The binder, a nanobody of 113 residues, covered a mixed surface on a STAS-like domain-containing protein from an unclassified Mucilaginibacter. Helices supplied much of this surface, presenting aromatic and aliphatic side chains among polar and charged ones, and strands and loops supplied the rest.

Target sequence: MSIKIVEVINSRNAMFHPDGLKLYTAIINELNNGAKKVQVDFSDIMVLTTQFLNASFGKLMMEKGMVYFYDKVDVISTDHLKTYNEKFNWVVDNIKNKDSYKPFLNMALS

Starting nanobody: QVQLQESGGGLVQPGGSLRLSCAASGTNFRLLNMGWYRQAPGKERELVASITSRDTIAYAESVEGRFTISRDNVKNTLYLQMNSLKPEDTAMYYCRDFNYLSWGQGTQVTVSS

Folding the sequences together gives this model.
């Protein structure tokens, strides 16, 4: 199953949290419909932000875990986005910190 | 393009240890997010461990505490240290890069008395 982001969000700019949620919903819908794996295609995307990735891949990782994400999602066509890997890794680092940091954060902030 | 070659598989007794290696070439290894998968006979391939280029690590529950993923960016090599091996760990083990979606050819691990 392949999901082309520009078609999901009707834009070449993957920048905003609400558009990230549209991608998240598209991925979950395909998985709930029985897809064993979903390809997420960044073709024609011109701008990418961590805000968009947090709301899409980040949300999936937080809800289902990193192992589930790598088992169910392949990401393709990112070579034209020179900062993709850095932004993806930033999202992963923040998710991992929240999974193991959450009790400490509640203590520090409350 | 990235080329991946696994090695270090073999036959071990239950409770034994093995260290798998995955040599990578054809790209800048230090920037890759990578993982180890395994496929037991009659089962689907499953991720057992992953590591990002910033050393953020995740394990499947079935191997956590027994397996350790690591990387050496000088030798362009991904490792899987497997301790306390059980018969259910018997599988073909594959290295994968998550950036270009390349697979290695696999190395067999057999845990049998």
């Amino acid at each position: 199953m392949s999901i082309k982001i520009v078609e999901v969000i009707n834009s070449r700019n993957a920048m905003f949290h609400p558009d990230g949620l549209k991608l998240y919903t598209a991925i979950i819908n395909e998985l709930n419909n029985g897809a064993k794996k979903v390809q997420v295609d960044f073709s024609d995307i011109m701008v990418l932000t961590t805000q968009f990735l947090n709301a899409s891949f980040g949300k999936l990782m937080m809800e289902k875990g990193m192992v589930y994400f790598y088992d169910k999602v392949d990401v393709i066509s990112t070579d034209h986005l020179k900062t993709y890997n850095e932004k993806f890794n930033w999202v992963v680092d923040n998710i991992k910190n929240k999974d193991s940091y959450k009790p400490f954060l509640n203590m520090a902030l409350s | 393009q990235v080329q991946l070659q696994e090695s270090g598989g073999g036959l071990v007794q239950p409770g034994g240890s093995l260290r798998l290696s995955c040599a990578a070439s054809g790209t800048n290894f230090r920037l890759l997010n990578m993982g180890w998968y395994r496929q037991a006979p009659g089962k689907e391939r499953e991720l057992v461990a992953s590591i990002t280029s910033r050393d953020t690590i995740a394990y499947a529950e079935s191997v956590e505490g027994r397996f350790t993923i690591s990387r050496d960016n000088v030798k362009n090599t991904l490792y899987l240290q497997m301790n306390s091996l059980k018969p259910e760990d018997t599988a073909m083990y594959y290295c994968r890069d998550f950036n270009y979606l390349s697979w290695g050819q696999g190395t067999q691990v057999t845990v049998s008395s």

Numbering is sequential along each chain and follows no antibody scheme. The binder's CDR1 and CDR2 met the target helices around M66, Y70 and N89 to K96, while CDR3 reached target Y70, D74 and N85. Binder framework residues Y37, E44 and L47 also made contact.

All structures and binding outcomes described here were predicted, and none was measured by experiment. Each candidate was made from, and compared with, the best design so far, called the template.

## Candidate 1: R54->Y

Binder R54, in CDR2, lay against target N89 and formed a salt bridge with D93. With tyrosine there, predicted binding was far weaker. The complex could not be modelled with confidence, so the cause remained uncertain, although a rigid aromatic ring may have fitted poorly where a flexible side chain had been.

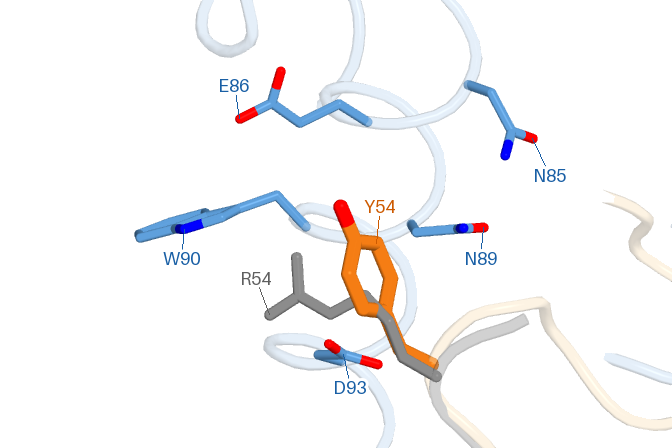
R54->Y laid onto the template's pose near target N89 and D93, with the old side chain in gray, the new one in orange and target residues in blue. Throughout, dashed lines are the polar contacts of just the one model drawn; some don't hold up in repeat predictions, and the text doesn't count them.

## Candidate 2: A58->V, F98->L and N99->T

Binder A58 in CDR2 touched target M66, while in CDR3, F98 rested on target Y70 and N99 hydrogen-bonded to target N85. The triple variant was predicted to bind more tightly and became the template. All three contacts survived, and T99 also packed against N85. Elsewhere, binder T52 gained contact with target N89, and binder Y100 with target D79. Closer packing may explain the gain, but no single substitution could be credited.

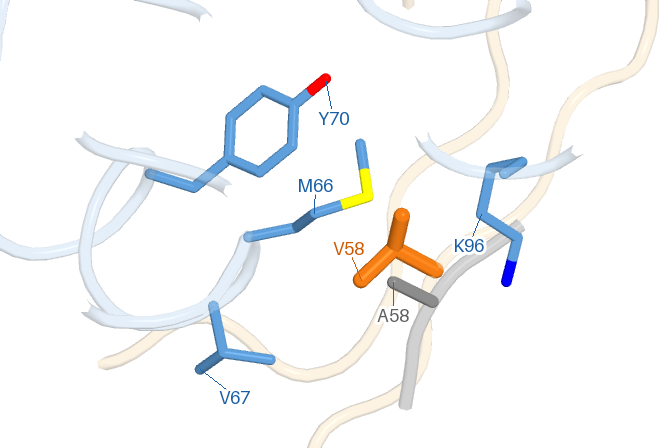
A58->V beside target M66, V67, Y70 and K96.

## Candidate 3: S50->M

Methionine replaced binder S50, a CDR2 residue lying against target Y70. The result was expected to be a much weaker binder. No reliable placement on the target emerged, perhaps because the space beside the tyrosine ring could not hold a long side chain.

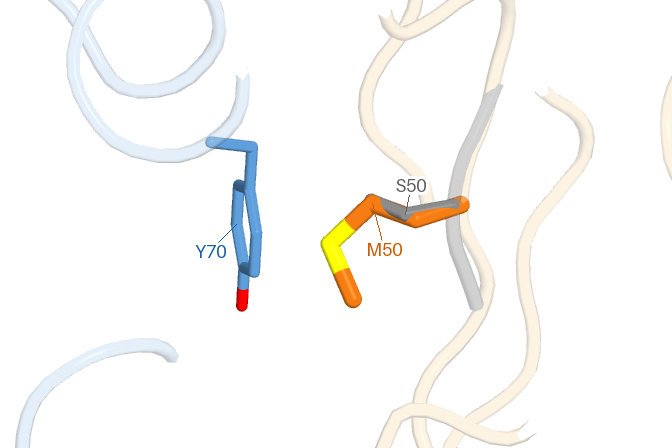
S50->M beside target Y70.

## Candidate 4: R96->N

Binder R96, in CDR3, formed a salt bridge with target D74. Its substitution by asparagine weakened predicted binding. The shorter, neutral side chain found no consistent partner, and although binder E44 gained contact with target K36, this apparently did not make up for the lost charge pair.

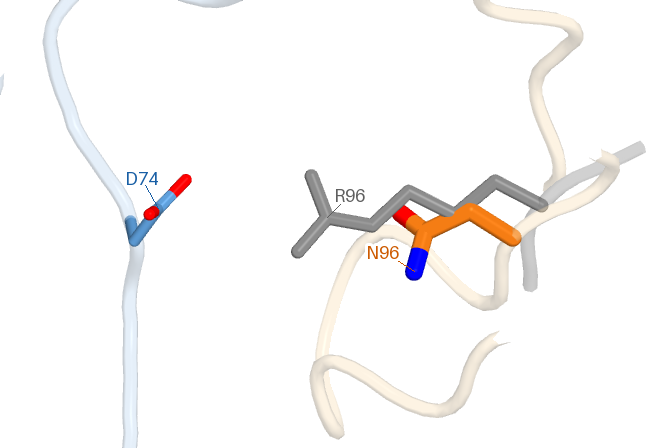
R96->N with target D74.

## Candidate 5: L31->A, S50->P and S53->Q

In the template, binder L31 hydrogen-bonded through its backbone to target N85, S50 touched target Y70, and S53 hydrogen-bonded to target N89. Changing all three made predicted binding far weaker and left no trustworthy model of the complex. Proline may have distorted CDR2, or glutamine may have crowded N89, but the effects could not be separated.

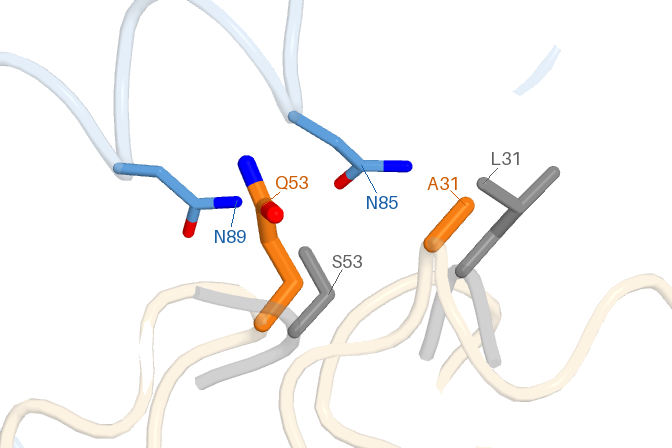
S53->Q and L31->A with target N85 and N89.

## Candidate 6: V58->W

Binder V58, which sat against target M66, was exchanged for tryptophan. This candidate was predicted to bind much more weakly, and its contacts could not be assigned. Since both alanine and valine had been accommodated, the indole ring was probably too large for the site.

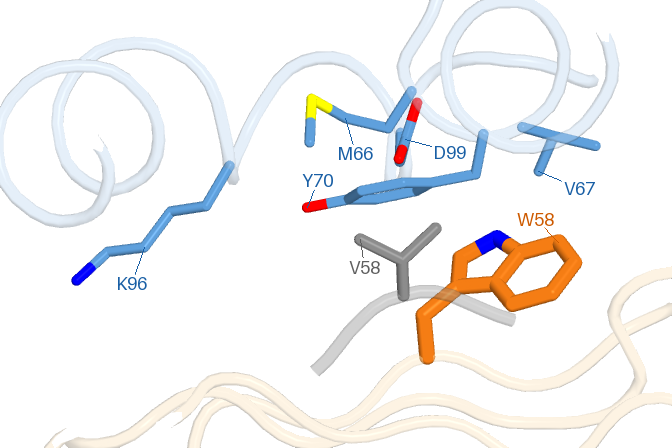
V58->W among target M66, V67, Y70 and K96.

## Candidate 7: T99->H

Binder T99 both packed against target N85 and hydrogen-bonded to it. Histidine left predicted binding essentially unchanged, and the template was kept. The new ring lay against target Y84 instead. Binder Y100 gained a hydrogen bond to target D79, and binder E44 and L101 touched target K36 and Q39, respectively. The gains and losses seem to have balanced.

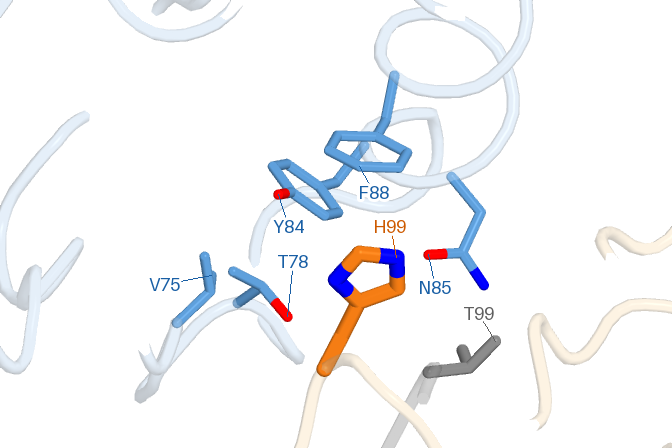
T99->H near target Y84, N85 and F88.

## Candidate 8: N33->S

In CDR1, binder N33 made a hydrogen bond to target N89. Shortening it to serine gave a far weaker predicted binder, with no dependable docking arrangement. Serine can also form hydrogen bonds, so the loss suggested that the reach or geometry of the asparagine amide mattered.

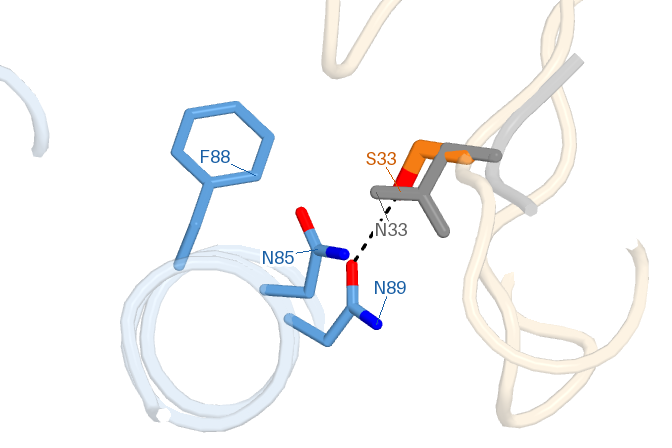
N33->S with target N85, F88 and N89.

## Candidate 9: S53->A

Alanine removed the hydroxyl of binder S53, another hydrogen-bonding partner of target N89. Predicted binding stayed about the same, and the template retained serine. A53 only grazed N89, which implied that this hydrogen bond contributed little.

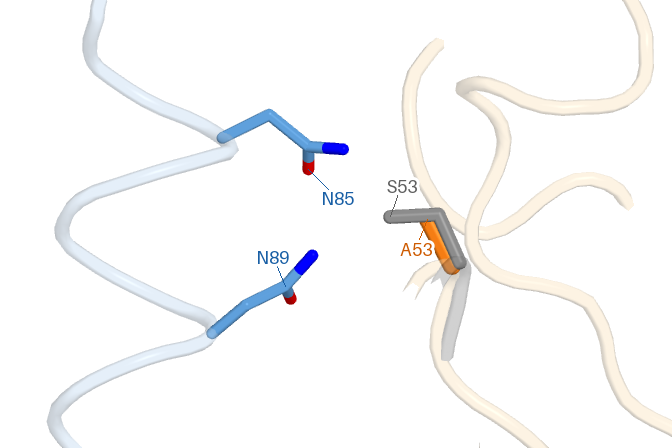
S53->A with target N85 and N89.

## Candidate 10: S53->L

The same serine, bonded to target N89, was next replaced by leucine. Predicted binding was much weaker, and the interface could not be modelled reliably. Because alanine had been tolerated, hydrophobic bulk beside a polar patch was a likelier cause than the missing hydrogen bond.

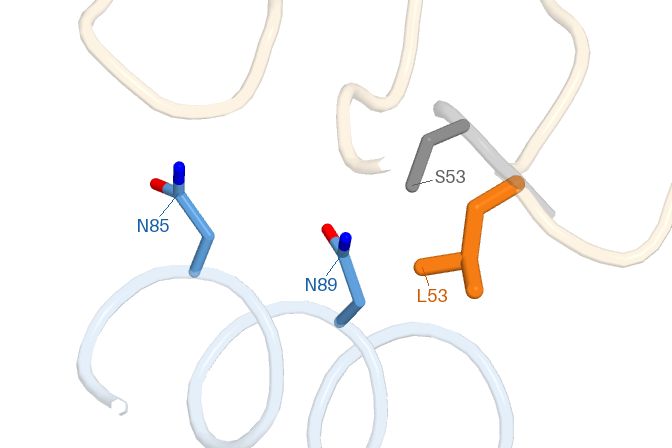
S53->L near target N85 and N89.

## Candidate 11: S53->H

Histidine placed a polar ring where binder S53 had bonded to target N89. The variant was expected to be a far weaker binder, and its position on the target was uncertain. Taken with the alanine and leucine results, this pointed to size more than polarity as the constraint.

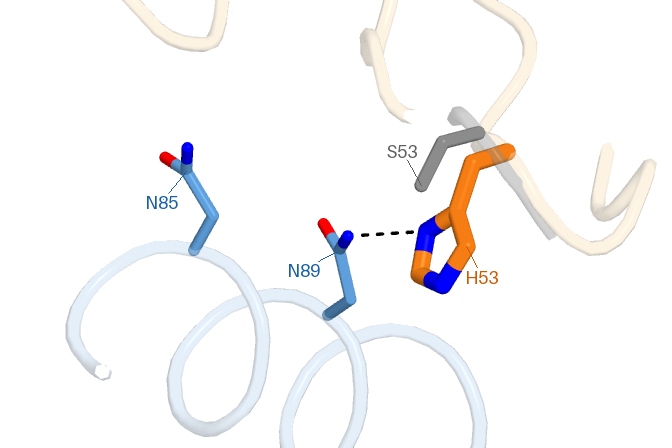
S53->H beside target N85 and N89.

## Candidate 12: I57->V

Binder I57, in CDR2, hydrogen-bonded to target K96 through its backbone. With valine, one carbon smaller, predicted binding was stronger, and this candidate became the template. The backbone bond persisted, and the contacts offered no explanation for the improvement.

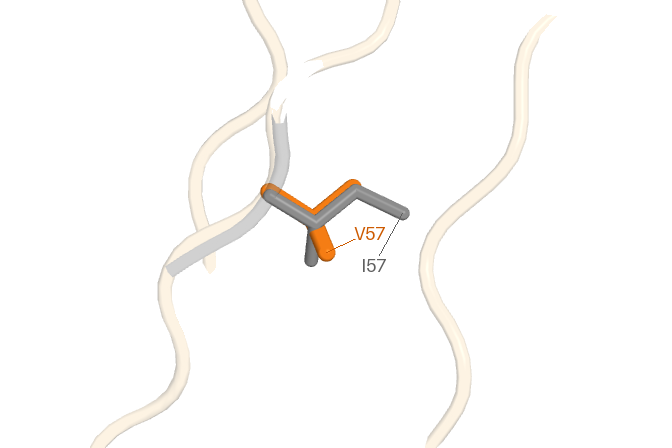
I57->V, with no target residue close enough to be drawn.

## Candidate 13: S50->G, R96->H and T99->G

Binder S50 touched target Y70, R96 paired with target D74 while lying near the like-charged K37, and T99 bonded to target N85. With all three replaced, the design was predicted to bind far more weakly and yielded no credible complex. Two glycines may have loosened the loops, and histidine probably could not maintain the salt bridge, but the individual effects were unresolved.

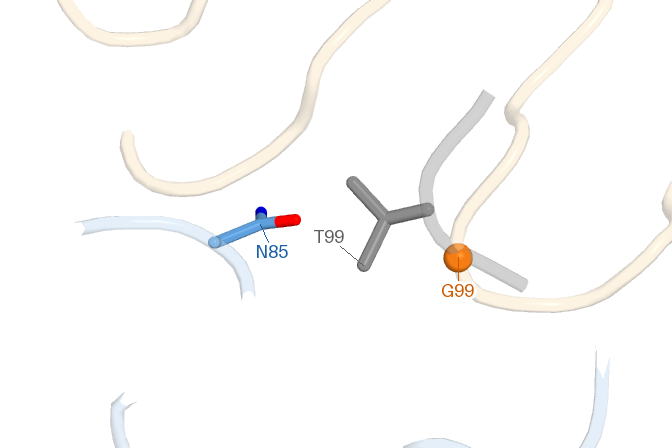
T99->G laid onto the template's pose near target N85.

## Candidate 14: Y100->K

Lysine replaced binder Y100, a CDR3 residue resting against target D79. The candidate was expected to be a stronger binder and was carried forward as the template. K100 formed a salt bridge with D79, and a positive charge plausibly suited that carboxylate better than an aromatic ring had. Other contacts shifted too: binder N33 gained a hydrogen bond to target N85, binder T99 lost its own and touched target Y84, and binder V58 reached target Y70.

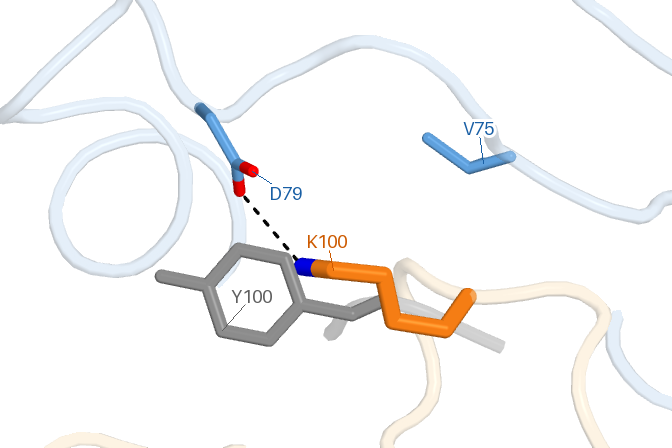
Y100->K with target V75 and D79.

## Candidate 15: V57->T

Binder V57, whose backbone bonded to target K96, was changed to the similarly shaped but polar threonine. No appreciable change in binding was predicted, so valine stayed. The backbone bond remained, consistent with a contact that depended little on side-chain polarity.

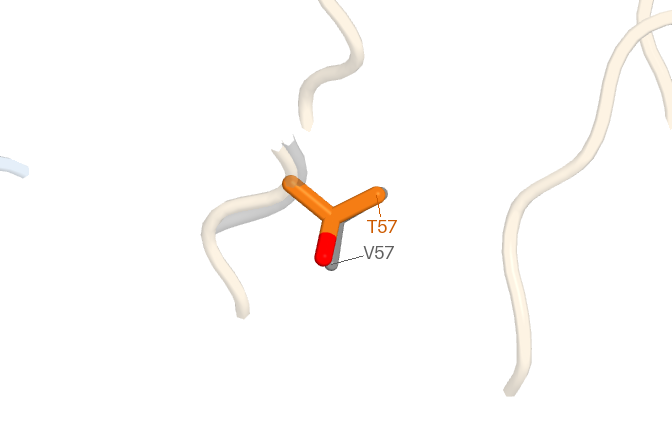
V57->T, with no target residue within drawing distance.

## Candidate 16: R54->G

Glycine removed the side chain of binder R54, which had lain on target N89 and paired with D93. Predicted binding was comparable to that of the template, which was retained. G54 made only marginal contact with N89, and binder T56 lost its contact with target V92. The salt bridge thus appeared dispensable, and the earlier loss with tyrosine more likely reflected the added ring.

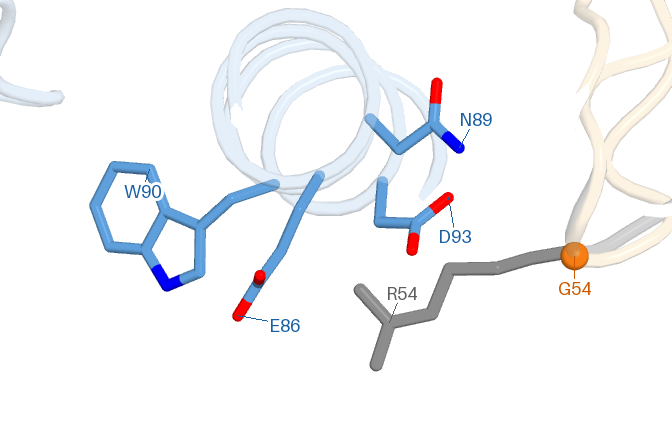
R54->G near target E86, N89, W90 and D93.

## Candidate 17: L31->S

Binder L31, in CDR1, met target N85 through a backbone hydrogen bond. The serine variant was predicted to bind about equally well and was not adopted. S31 made the same bond, suggesting that the leucine side chain added little.

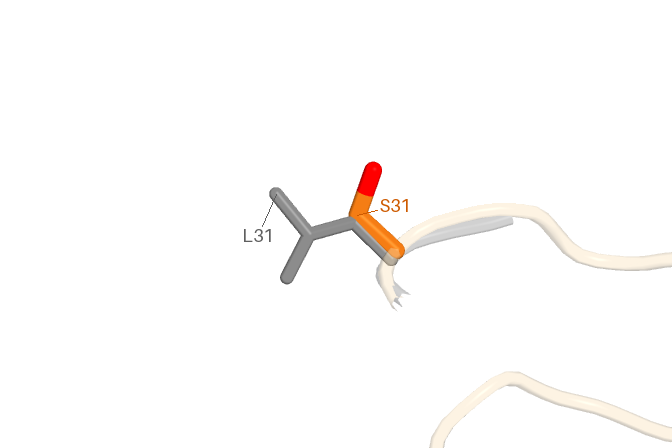
L31->S, with no target residue near enough to be shown.

## Candidate 18: T56->L

Binder T56, in CDR2, packed against target V92 and K96 and hydrogen-bonded to D93. With leucine, predicted binding was weaker, and the template stood. L56 touched all three residues but lacked the hydrogen bond, and binder R54 lost its salt bridge to D93. As that bridge had seemed dispensable, the likelier cause was the exchange of a hydroxyl for nonpolar bulk beside the carboxylate.

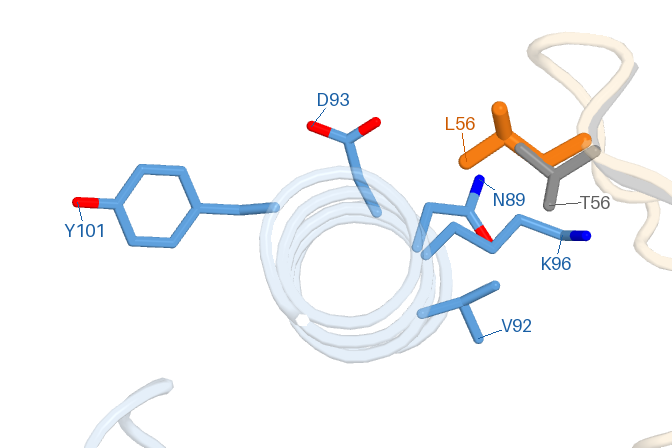
T56->L among target V92, D93 and K96.

## The final design and its interface

Candidate 14 was the best design overall, carrying I57->V, A58->V, F98->L, N99->T and Y100->K. Its interface was modelled with confidence, and it was predicted to bind far more tightly than the starting nanobody.

Final sequence: QVQLQESGGGLVQPGGSLRLSCAASGTNFRLLNMGWYRQAPGKERELVASITSRDTVVYAESVEGRFTISRDNVKNTLYLQMNSLKPEDTAMYYCRDLTKLSWGQGTQVTVSS

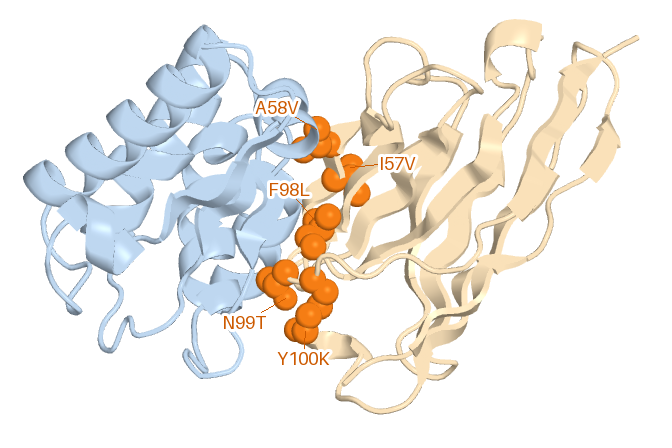
The whole final complex, with the target in pale blue, the binder in pale orange and the side chains that differ from the start as orange spheres.

The predictions favored positive CDR3 side chains opposite two target aspartates, with binder R96 facing D74 and K100 facing D79. Along the polar helical surface, they favored asparagine at binder position 33 for target N85 and N89, and threonine at 56 for target D93. Around target M66, V67 and Y70, the best design used the aliphatic binder residues L47, V58 and L98, although their separate contributions were not established. Valine was preferred to isoleucine at binder position 57, with threonine about as good, while positions 31, 54 and 99 tolerated serine, glycine and histidine, respectively.

The predictions disfavored shortening binder N33 or R96 and, most consistently, adding bulk to CDR2. Methionine at 50, leucine or histidine at 53, leucine at 56 and tryptophan at 58 each weakened predicted binding, as did a tyrosine ring at 54. The favored binder therefore kept small side chains at 50 and 53 and compact ones at 56 and 58.